# Walking through changes to a nanobody against a VapC-family toxin

The target is a type II toxin-antitoxin system VapC family toxin from Micrococcales, possibly shown as a single domain.

Target sequence, numbered sequentially: MIVLDTNVVSEPLSRVPDQNVLRWIAEHATDLAITSITVAELRFGVQRMTEGRRRDHLAAAVHDLIVGAAERILPFDAEAADTAGRLRARRESVGRLVSAEDTMIAAICLAGGHALATRNTRDFDDAGVELHNPWAD

Starting nanobody, also numbered sequentially: QVQLVESGGGLVQPGGSLRLSCAASGSILSILTMGWYRQAPGEQRESVASMGIFGNTKYADSVKGRFTISRDNAKNTVALQMNSLKPEDTAVYYCHAFLVARGDFADYWGQGTQVTVSS

This is the structural model for those sequences.
């Protein structure tokens, strides 16, 4: 499957979404997955918004995504966690640290043999993961 | 302004089929969800089927296995293939979209199309 990082999943929810990303999502829709890390990040993003109609609509959209994607939500399990620790240590040793969340998402992909869709393919070009950039192609 | 226009309703015998179509037009930035609701006389409007931008689908239990939703994101259209129709499916069917236009999220509704299943 192709795992979406949180930025890819968030693009359709933005005020001015990139049309190349929307087209790319539509073309690959049956192969897409998200991680439990992205679920947590989406929920945090919604919950921190000012209360109101916009927050309620976005919360409903995130809820529908989570329910509809159920079997395509990949867990951060023990195997992925072990992989994340190894990846973080290696990347720290060469000065290529990324966020903890991005490291965990990449580790889920490595452990499960999935591709990763991300805007920032250069952050992961040495991680051994097949990469897609929906903004570029 | 955003407009949803339904088509494909009509009268059909039990066991028959209909295909509903809906096109969304206007200055639309992103359509997060498109789908169908229905309302029979004296009843509350109920969700029938929907499809999110990631291809995730949701169906009411009463139509699962008989109805199929499809979406063409390039044309901002959604269709509902309704097979094995029953008299209980008789209702006004409304196209619904949750979308971003001019930087804000909103629900949009079509005018409705009548489906009548009559022996």
């Amino acid at each position: 499957m192709i795992v979406l990082d949180t930025n890819v999943v968030s693009e359709p929810l933005s005020r001015v979404p990139d049309q190349n990303v929307l087209r790319w999502i539509a073309e690959h829709a049956t192969d897409l997955a998200i991680t439990s890390i992205t679920v947590a990040e989406l929920r945090f993003g919604v919950q921190r918004m000012t209360e109101g109609r916009r927050r309620d609509h976005l919360a409903a959209a995130v809820h529908d995504l989570i329910v509809g994607a159920a079997e395509r939500i990949l867990p951060f399990d023990a195997e992925a966690a072990d992989t994340a620790g190894r990846l973080r240590a290696r990347r720290e040793s060469v000065g290529r640290l990324v966020s903890a969340e991005d490291t965990m998402i990449a580790a889920i992909c490595l452990a499960g043999g999935h591709a990763l869709a991300t805007r920032n393919t250069r952050d992961f070009d040495d991680a051994g993961v097949e990469l897609h950039n929906p903004w570029a192609d | 302004q955003v407009q949803l226009v339904e088509s494909g309703g009509g009268l059909v015998q039990p066991g028959g089929s209909l295909r509903l179509s809906c096109a969304a037009s206007g200055s639309i930035l992103s359509i997060l969800t498109m789908g169908w609701y229905r309302q029979a006389p004296g009843e509350q409007r109920e969700s029938v089927a929907s499809m999110g931008i990631f291809g995730n689908t949701k169906y009411a239990d009463s139509v699962k296995g008989r109805f199929t939703i499809s979406r063409d994101n390039a044309k901002n259209t959604v269709a509902l293939q309704m097979n094995s129709l029953k008299p209980e499916d008789t209702a006004v069917y409304y196209c619904h979209a949750f979308l971003v236009a001019r930087g804000d999220f909103a629900d949009y509704w079509g005018q409705g199309t009548q489906v009548t299943v009559s022996s």

Every structure here is modelled, and each reported effect on binding comes from a computed interface score, not from an experiment.

## 1. Gly103 to Glu and Phe105 to Asn

This variant makes two changes in CDR3 of the starting design, Gly103 to Glu and Phe105 to Asn. Predicted binding is essentially unchanged, so the template stays as it is. In the template, the backbone of Gly103 hydrogen-bonds to the target's Arg15, while Phe105 packs against target residues Leu13, Arg54, His57 and Leu58. Neither replacement holds a steady contact, and the neighboring Asp104 loses its salt bridge with the target's Arg54. Binder residues Val100 and Ala106 pick up small contacts with Leu13 and His57, which may offset part of the loss, though the contacts alone don't explain so even a result.

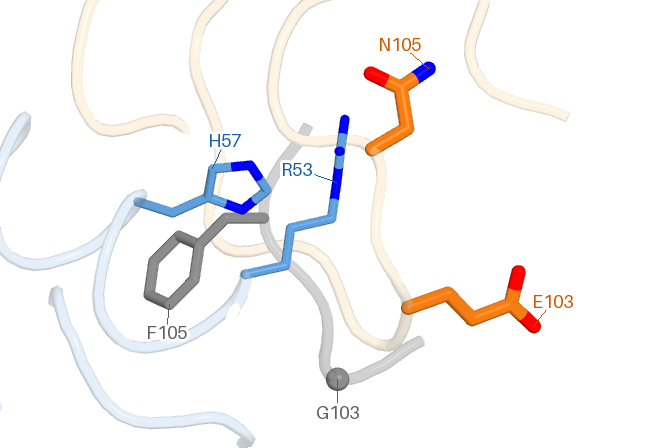
Phe105 to Asn and Gly103 to Glu near target residues Arg53 and His57, with the old side chains in gray, the new ones in orange and the target's residues in blue. In every panel, a dashed line is a polar contact in that particular model; the text counts only contacts that most of the models share.

## 2. Ile53 to Leu and Leu99 to Ile

Here Ile53 in CDR2 becomes Leu, and Leu99 in CDR3 becomes Ile. The predicted effect is close to nil, and the template is kept. Ile53 rests on the target's Pro12; Leu53 does the same and also reaches Ile25. Residue 99 has no steady target contact in either form. Both changes swap one aliphatic side chain for another of the same size, which probably explains why so little happens.

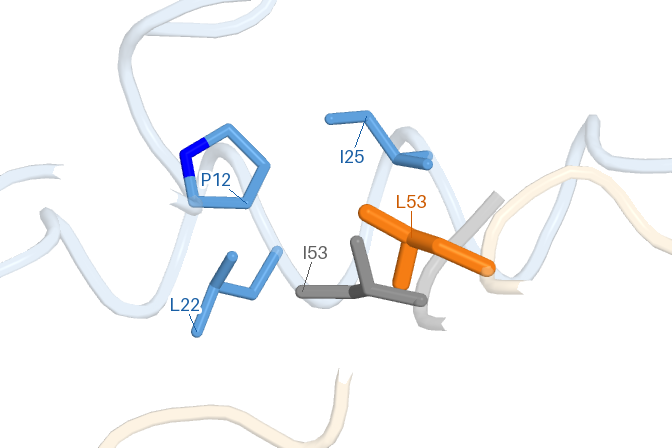
Ile53 to Leu, with target residues Pro12, Leu22 and Ile25.

## 3. Asp104 to Gly

A single change in CDR3 turns Asp104 into Gly. The variant is predicted to bind more weakly, and the template stands. Asp104 forms a salt bridge with Arg54, on a helix of the target. Glycine has no side chain and so cannot replace that charge pairing, and the model no longer places residue 104 with confidence. Losing the negative charge opposite an arginine is the likely reason for the drop.

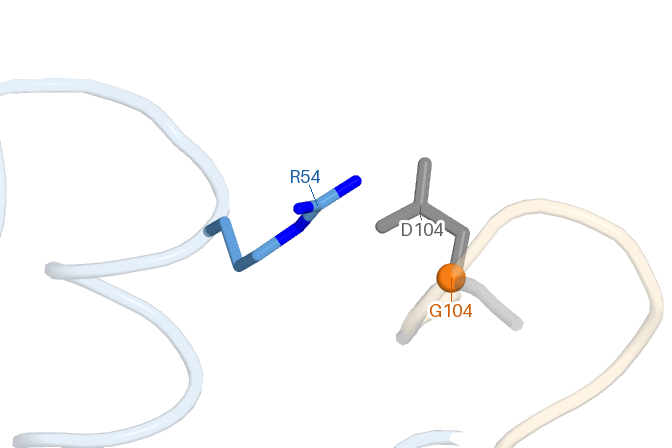
Asp104 to Gly, laid onto the earlier design's pose, with target residue Arg54.

## 4. Ile28 to Asp and Ile53 to Val

Two changes are made together: Ile28 to Asp in CDR1 and Ile53 to Val in CDR2. Predicted affinity rises by a large margin, and both changes carry forward into the template. Ile28 has no steady contact, and Asp28 only grazes the target's Gln19. Residue 53 shifts from Pro12 to Leu65. Around them, Ser30 gains packing on Pro12 and Pro17, whereas Phe54 gives up Val9 and Ile25 for Leu32. These modest rearrangements don't account for the size of the gain, and the pair cannot be separated.

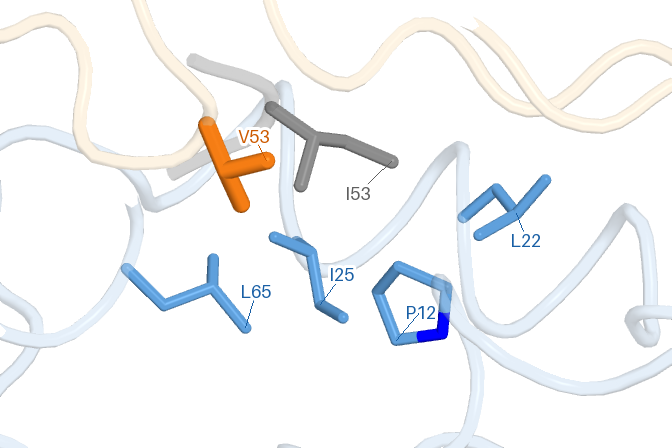
Ile53 to Val, with target residues Pro12, Leu22, Ile25 and Leu65.

## 5. Leu29 to Gln, Thr33 to Asp and Gly103 to Arg

This variant combines Leu29 to Gln and Thr33 to Asp in CDR1 with Gly103 to Arg in CDR3. It is far inferior by the score, and none of the three is kept. In the template, the backbone of Leu29 hydrogen-bonds to Gln19, Thr33 lies near Asp64, and the backbone of Gly103 hydrogen-bonds to Arg15 and Arg54. None of the new residues is placed confidently. Arg103 would bring positive charge toward two target arginines, and Asp33 negative charge toward an aspartate, so repulsion may contribute; which change matters most is unknown.

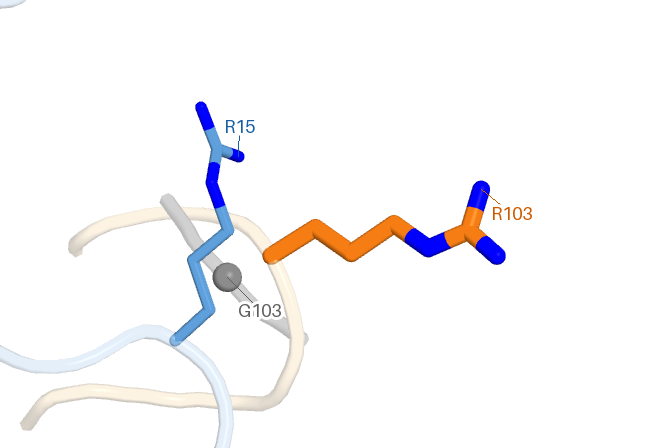
Gly103 to Arg, with target residue Arg15.

## 6. Val53 to Ile and Asn56 to Asp

Both changes lie in CDR2: Val53 goes back to Ile, and Asn56 becomes Asp. Predicted binding is improved, and the template takes up both. Ile53 now touches Pro12 as well as Leu65, which may reflect its slightly larger side chain. Residue 56 packs on the target's Gly68 as either Asn or Asp, so its contacts reveal no clear advantage. The gain belongs to the pair.

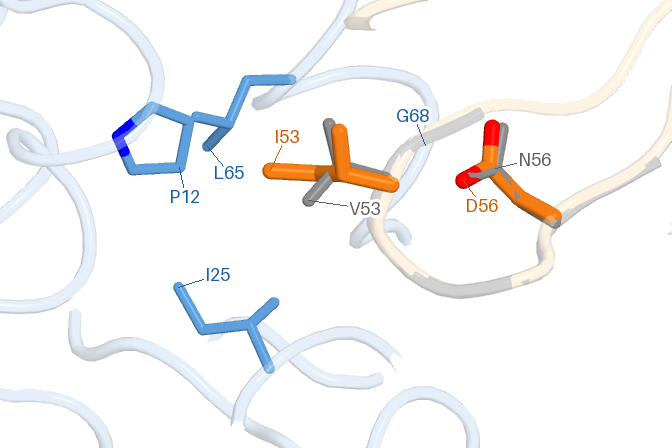
Val53 to Ile and Asn56 to Asp, with target residues Pro12, Ile25, Leu65 and Gly68.

## 7. Val100 to Tyr and Phe105 to Val

In CDR3, Val100 becomes Tyr while Phe105 becomes Val. Predicted affinity falls, leaving the template as it was. Tyr100 gains real packing on the target's Leu13, Leu58 and Ala61, where Val100 made only glancing contacts. Val105, however, packs on His57 alone, though its backbone also hydrogen-bonds there. Leu32 in CDR1 loses its packing on Pro12 and Leu13 too. A plausible reading is that the new tyrosine does not make up for the smaller, non-aromatic residue at 105, but the two were not tested apart.

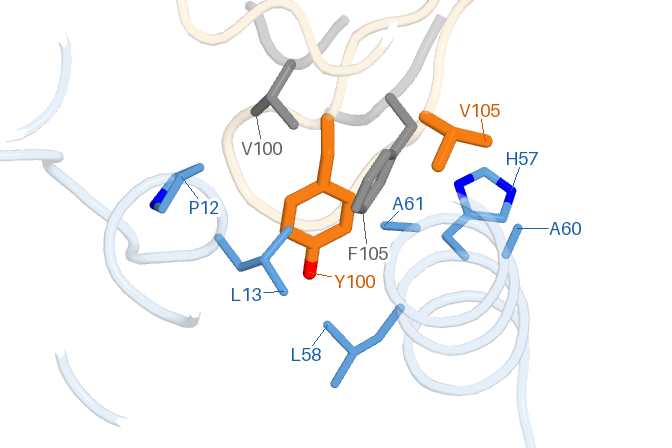
Phe105 to Val and Val100 to Tyr, with the old binder laid onto the new pose, near target residues Pro12, Leu13, His57, Leu58, Ala60 and Ala61.

## 8. Gly55 to Ala

One change is made in CDR2, Gly55 to Ala. The variant is superior by the score, and Ala55 joins the template. Gly55 lies lightly against Ala29, in a loop of the target; Ala55 touches Ala29 and Thr30, still lightly. The added methyl group may fill a little space there, and since nothing else changes, the predicted gain can be assigned to this position.

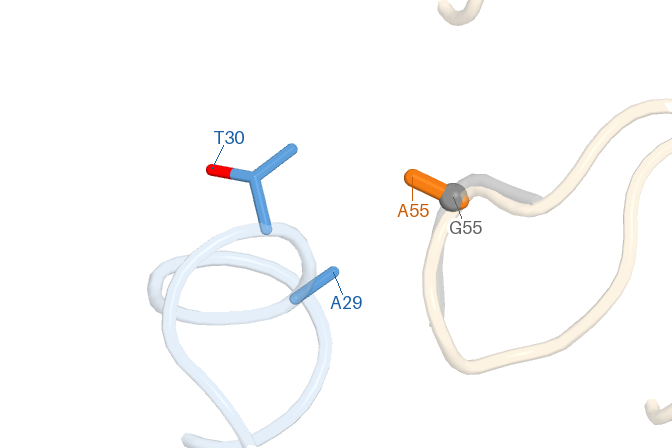
Gly55 to Ala, with target residues Ala29 and Thr30.

## 9. Asp28 to Ile, Phe54 to Leu and Arg102 to Asp

Three changes come together: Asp28 returns to Ile in CDR1, Phe54 becomes Leu in CDR2, and Arg102 becomes Asp in CDR3. The variant is predicted to bind more tightly, and all three enter the template. Leu54 keeps the packing on Leu32, Leu65 and Ala69 and the backbone hydrogen bond to Arg72, losing only Ile34. Residues 28 and 102 make no steady contact in their new forms. Leu29 regains packing on Pro17. Nothing here shows which change is responsible.

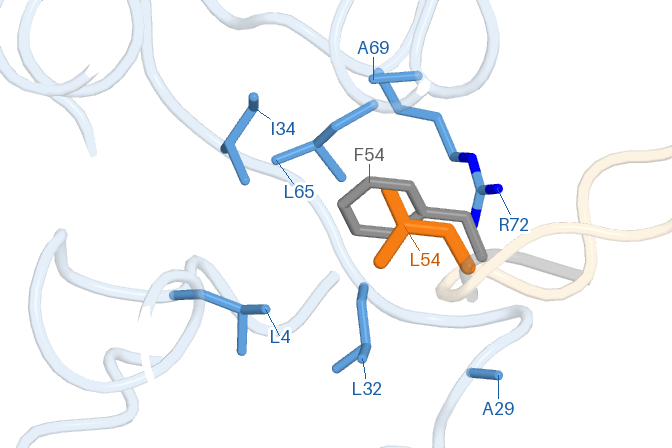
Phe54 to Leu, with target residues Leu4, Ala29, Leu32, Ile34, Leu65, Ala69 and Arg72.

## 10. Asp104 to Leu

Asp104 in CDR3 is changed to Leu, alone. Predicted affinity falls sharply, and the template keeps Asp104. The salt bridge with Arg54 disappears, and Leu104 packs on His57 instead. Phe105 also loses its packing on Arg54. As with glycine at this position, the missing negative charge is the likely cause; a greasy contact does not seem to substitute for it.

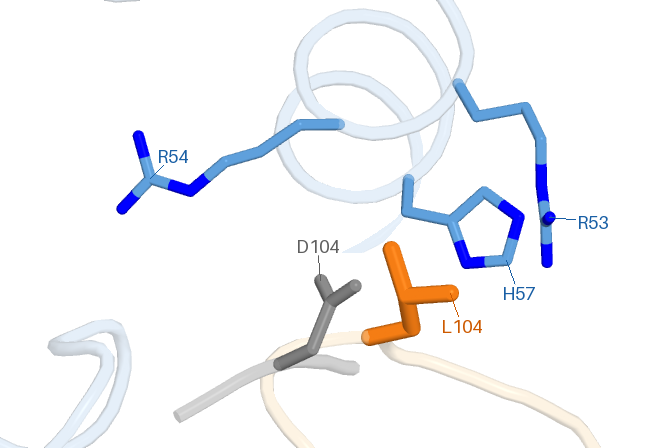
Asp104 to Leu, with target residues Arg53, Arg54 and His57.

## 11. Ala55 to Pro and Phe105 to Leu

This variant pairs Ala55 to Pro in CDR2 with Phe105 to Leu in CDR3. The predicted effect is strongly negative, and neither change is kept. Pro55 packs on Ala29 more firmly than Ala55 did. Leu105 holds His57 and Leu58 but lets go of Leu13 and Arg54. Elsewhere, Ile53 leaves Pro12 and Asn73, in the framework, leaves Ala26. The loss of aromatic surface at 105 may contribute, but proline's rigidity could also disturb CDR2, and the pair leaves the question open.

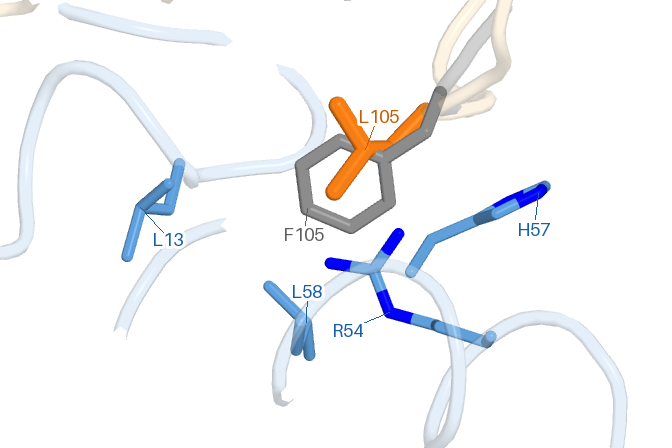
Phe105 to Leu, with target residues Leu13, Arg54, His57 and Leu58.

## 12. Phe98 to Val

A lone change in CDR3 makes Phe98 a Val. Predicted binding is greatly reduced, so Phe98 remains in the template. Phe98 packs on His57 and Ala61, along a helix of the target, whereas Val98 has no steady contact at all. Valine is probably too small to cover this patch, and Phe105 loses its packing on Arg54 as well.

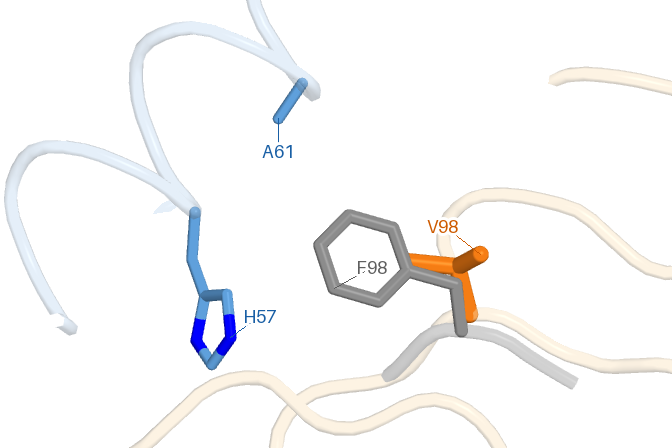
Phe98 to Val, with target residues His57 and Ala61.

## 13. Leu29 to Phe, Ala55 to Gly and Asp104 to Glu

Three changes are combined: Leu29 to Phe in CDR1, Ala55 back to Gly in CDR2, and Asp104 to Glu in CDR3. The variant is predicted to bind much more weakly, and the template is untouched. Phe29 only skims Gln19 and Leu22, without Leu29's packing on Pro17 or its backbone hydrogen bond to Gln19. Glu104 keeps the negative charge but pairs with Arg15 rather than Arg54, perhaps because its side chain is longer. The blame cannot be divided among the three.

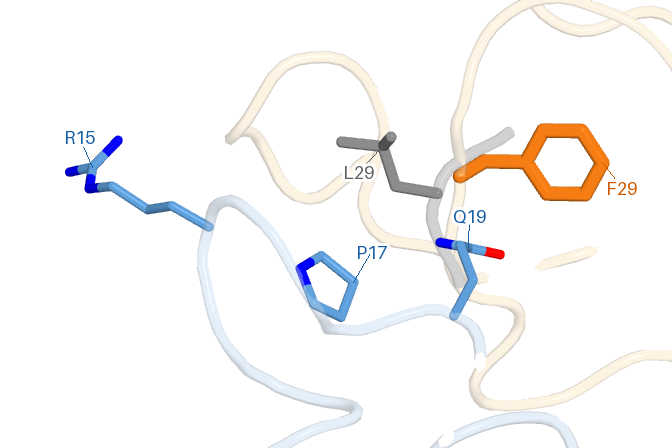
Leu29 to Phe, with target residues Arg15, Pro17 and Gln19.

## 14. Leu54 to Tyr

In CDR2, Leu54 alone becomes Tyr. By the score this is far inferior, and Leu54 stays. Oddly, Tyr54 makes more contacts: it packs on Leu4, Ile25, Leu32 and Leu65, and its side chain hydrogen-bonds to the backbone of Val9. It does lose Ala69, and Ser30 loses its packing on Pro12. The listed contacts do not explain so large a drop; a cost of fitting the bulkier, more polar ring among hydrophobic residues is one possibility.

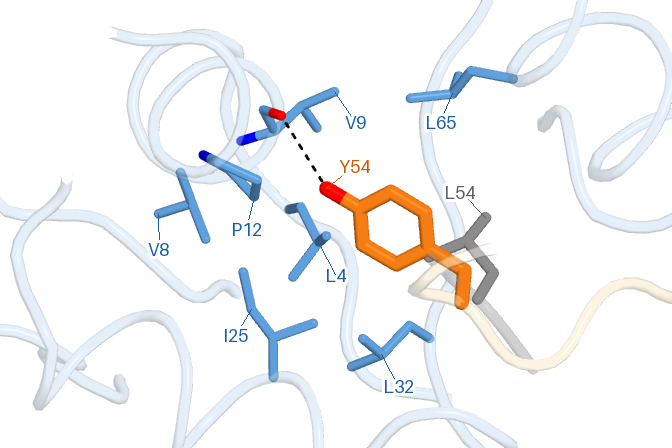
Leu54 to Tyr, with target residues Leu4, Val8, Val9, Pro12, Ile25, Leu32 and Leu65.

## 15. Asp56 to Tyr and Phe105 to Tyr

Tyrosine is placed at two positions, replacing Asp56 in CDR2 and Phe105 in CDR3. Predicted affinity drops steeply, and both originals are retained. Tyr56 spreads over Leu65, Gly68, Ala69 and Arg72, while Leu54 loses Leu32 and Ala69. Tyr105 gains a side-chain hydrogen bond to the backbone of Leu13 and packing on Arg15, but gives up His57. The added hydroxyl may suit this largely nonpolar contact poorly, although Tyr56 could equally be at fault.

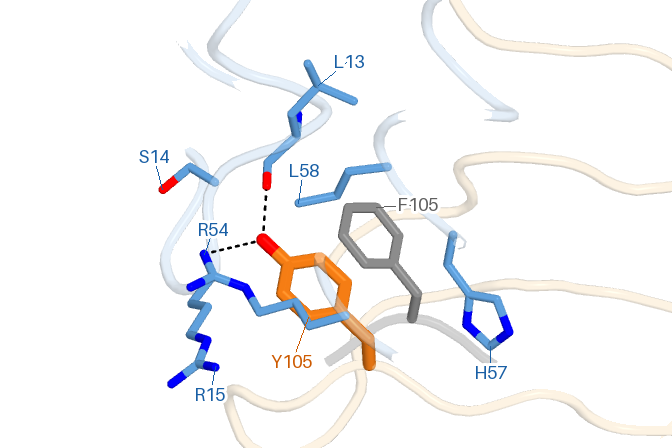
Phe105 to Tyr, with target residues Leu13, Ser14, Arg15, Arg54, His57 and Leu58.

## 16. Ala55 to Gly and Phe98 to Tyr

This variant returns Ala55 to Gly in CDR2 and turns Phe98 into Tyr in CDR3. Predicted binding is reduced, and the template holds. Tyr98 hydrogen-bonds to His57 but no longer packs on His57 and Ala61. Asp104 loses its salt bridge with Arg54, and Phe105 its packing there. One hydrogen bond probably does not repay those losses, though Gly55 may carry part of the cost.

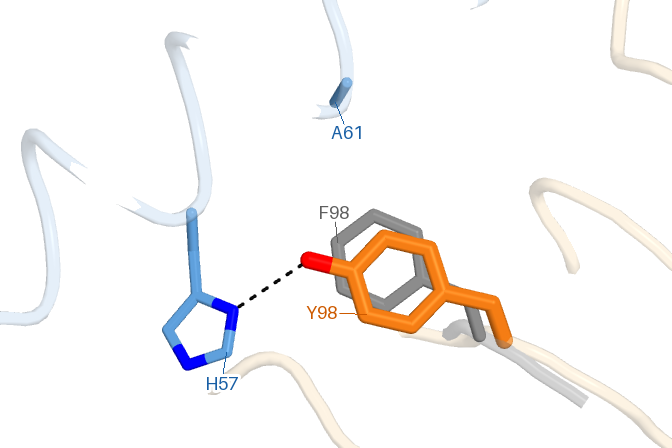
Phe98 to Tyr, with target residues His57 and Ala61.

## The best design

The overall best is the template formed in the ninth trial, predicted to bind far more tightly than the start. It differs from the start by Leu54, Ala55, Asp56 and Asp102; positions 28 and 53 are isoleucine again.

Final sequence: QVQLVESGGGLVQPGGSLRLSCAASGSILSILTMGWYRQAPGEQRESVASMGILADTKYADSVKGRFTISRDNAKNTVALQMNSLKPEDTAVYYCHAFLVADGDFADYWGQGTQVTVSS

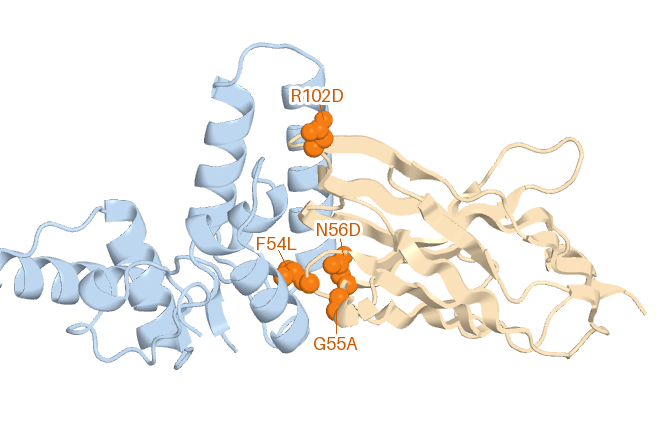
The whole final complex, with the target in pale blue, the binder in pale orange and the side chains that differ from the start as orange spheres.

## What this target wants from a binder

The predictions favor a CDR3 that sets aromatic and acidic side chains against the target helix holding Arg54, His57, Leu58 and Ala61. Position 98 favors phenylalanine: valine alone costs a great deal, and tyrosine does worse in combination. Position 104 favors aspartate facing Arg54, since glycine and leucine each lose on their own. The first trial adds a caution, because that salt bridge vanishes there without a predicted penalty. Phenylalanine is also the safest choice at 105, but every test there was paired with another change, and asparagine came out even.

In CDR2, position 55 favors alanine over glycine. At 54, leucine is clearly preferred to tyrosine, while its edge over phenylalanine rests on a combined change. Aspartate at 56 is favored only as part of a pair. Position 53 accepts isoleucine, leucine or valine, and position 28 shows no clear preference. In CDR1, the predictions favor keeping Leu29 by Pro17 and Gln19, though its replacements were never tested alone.

What to avoid is losing the acid at 104, shrinking the aromatic at 98, and trusting a longer list of contacts by itself, as tyrosine at 54 shows. Extra positive charge near Arg15 and Arg54 also looks unwise, though that rests on one combined variant.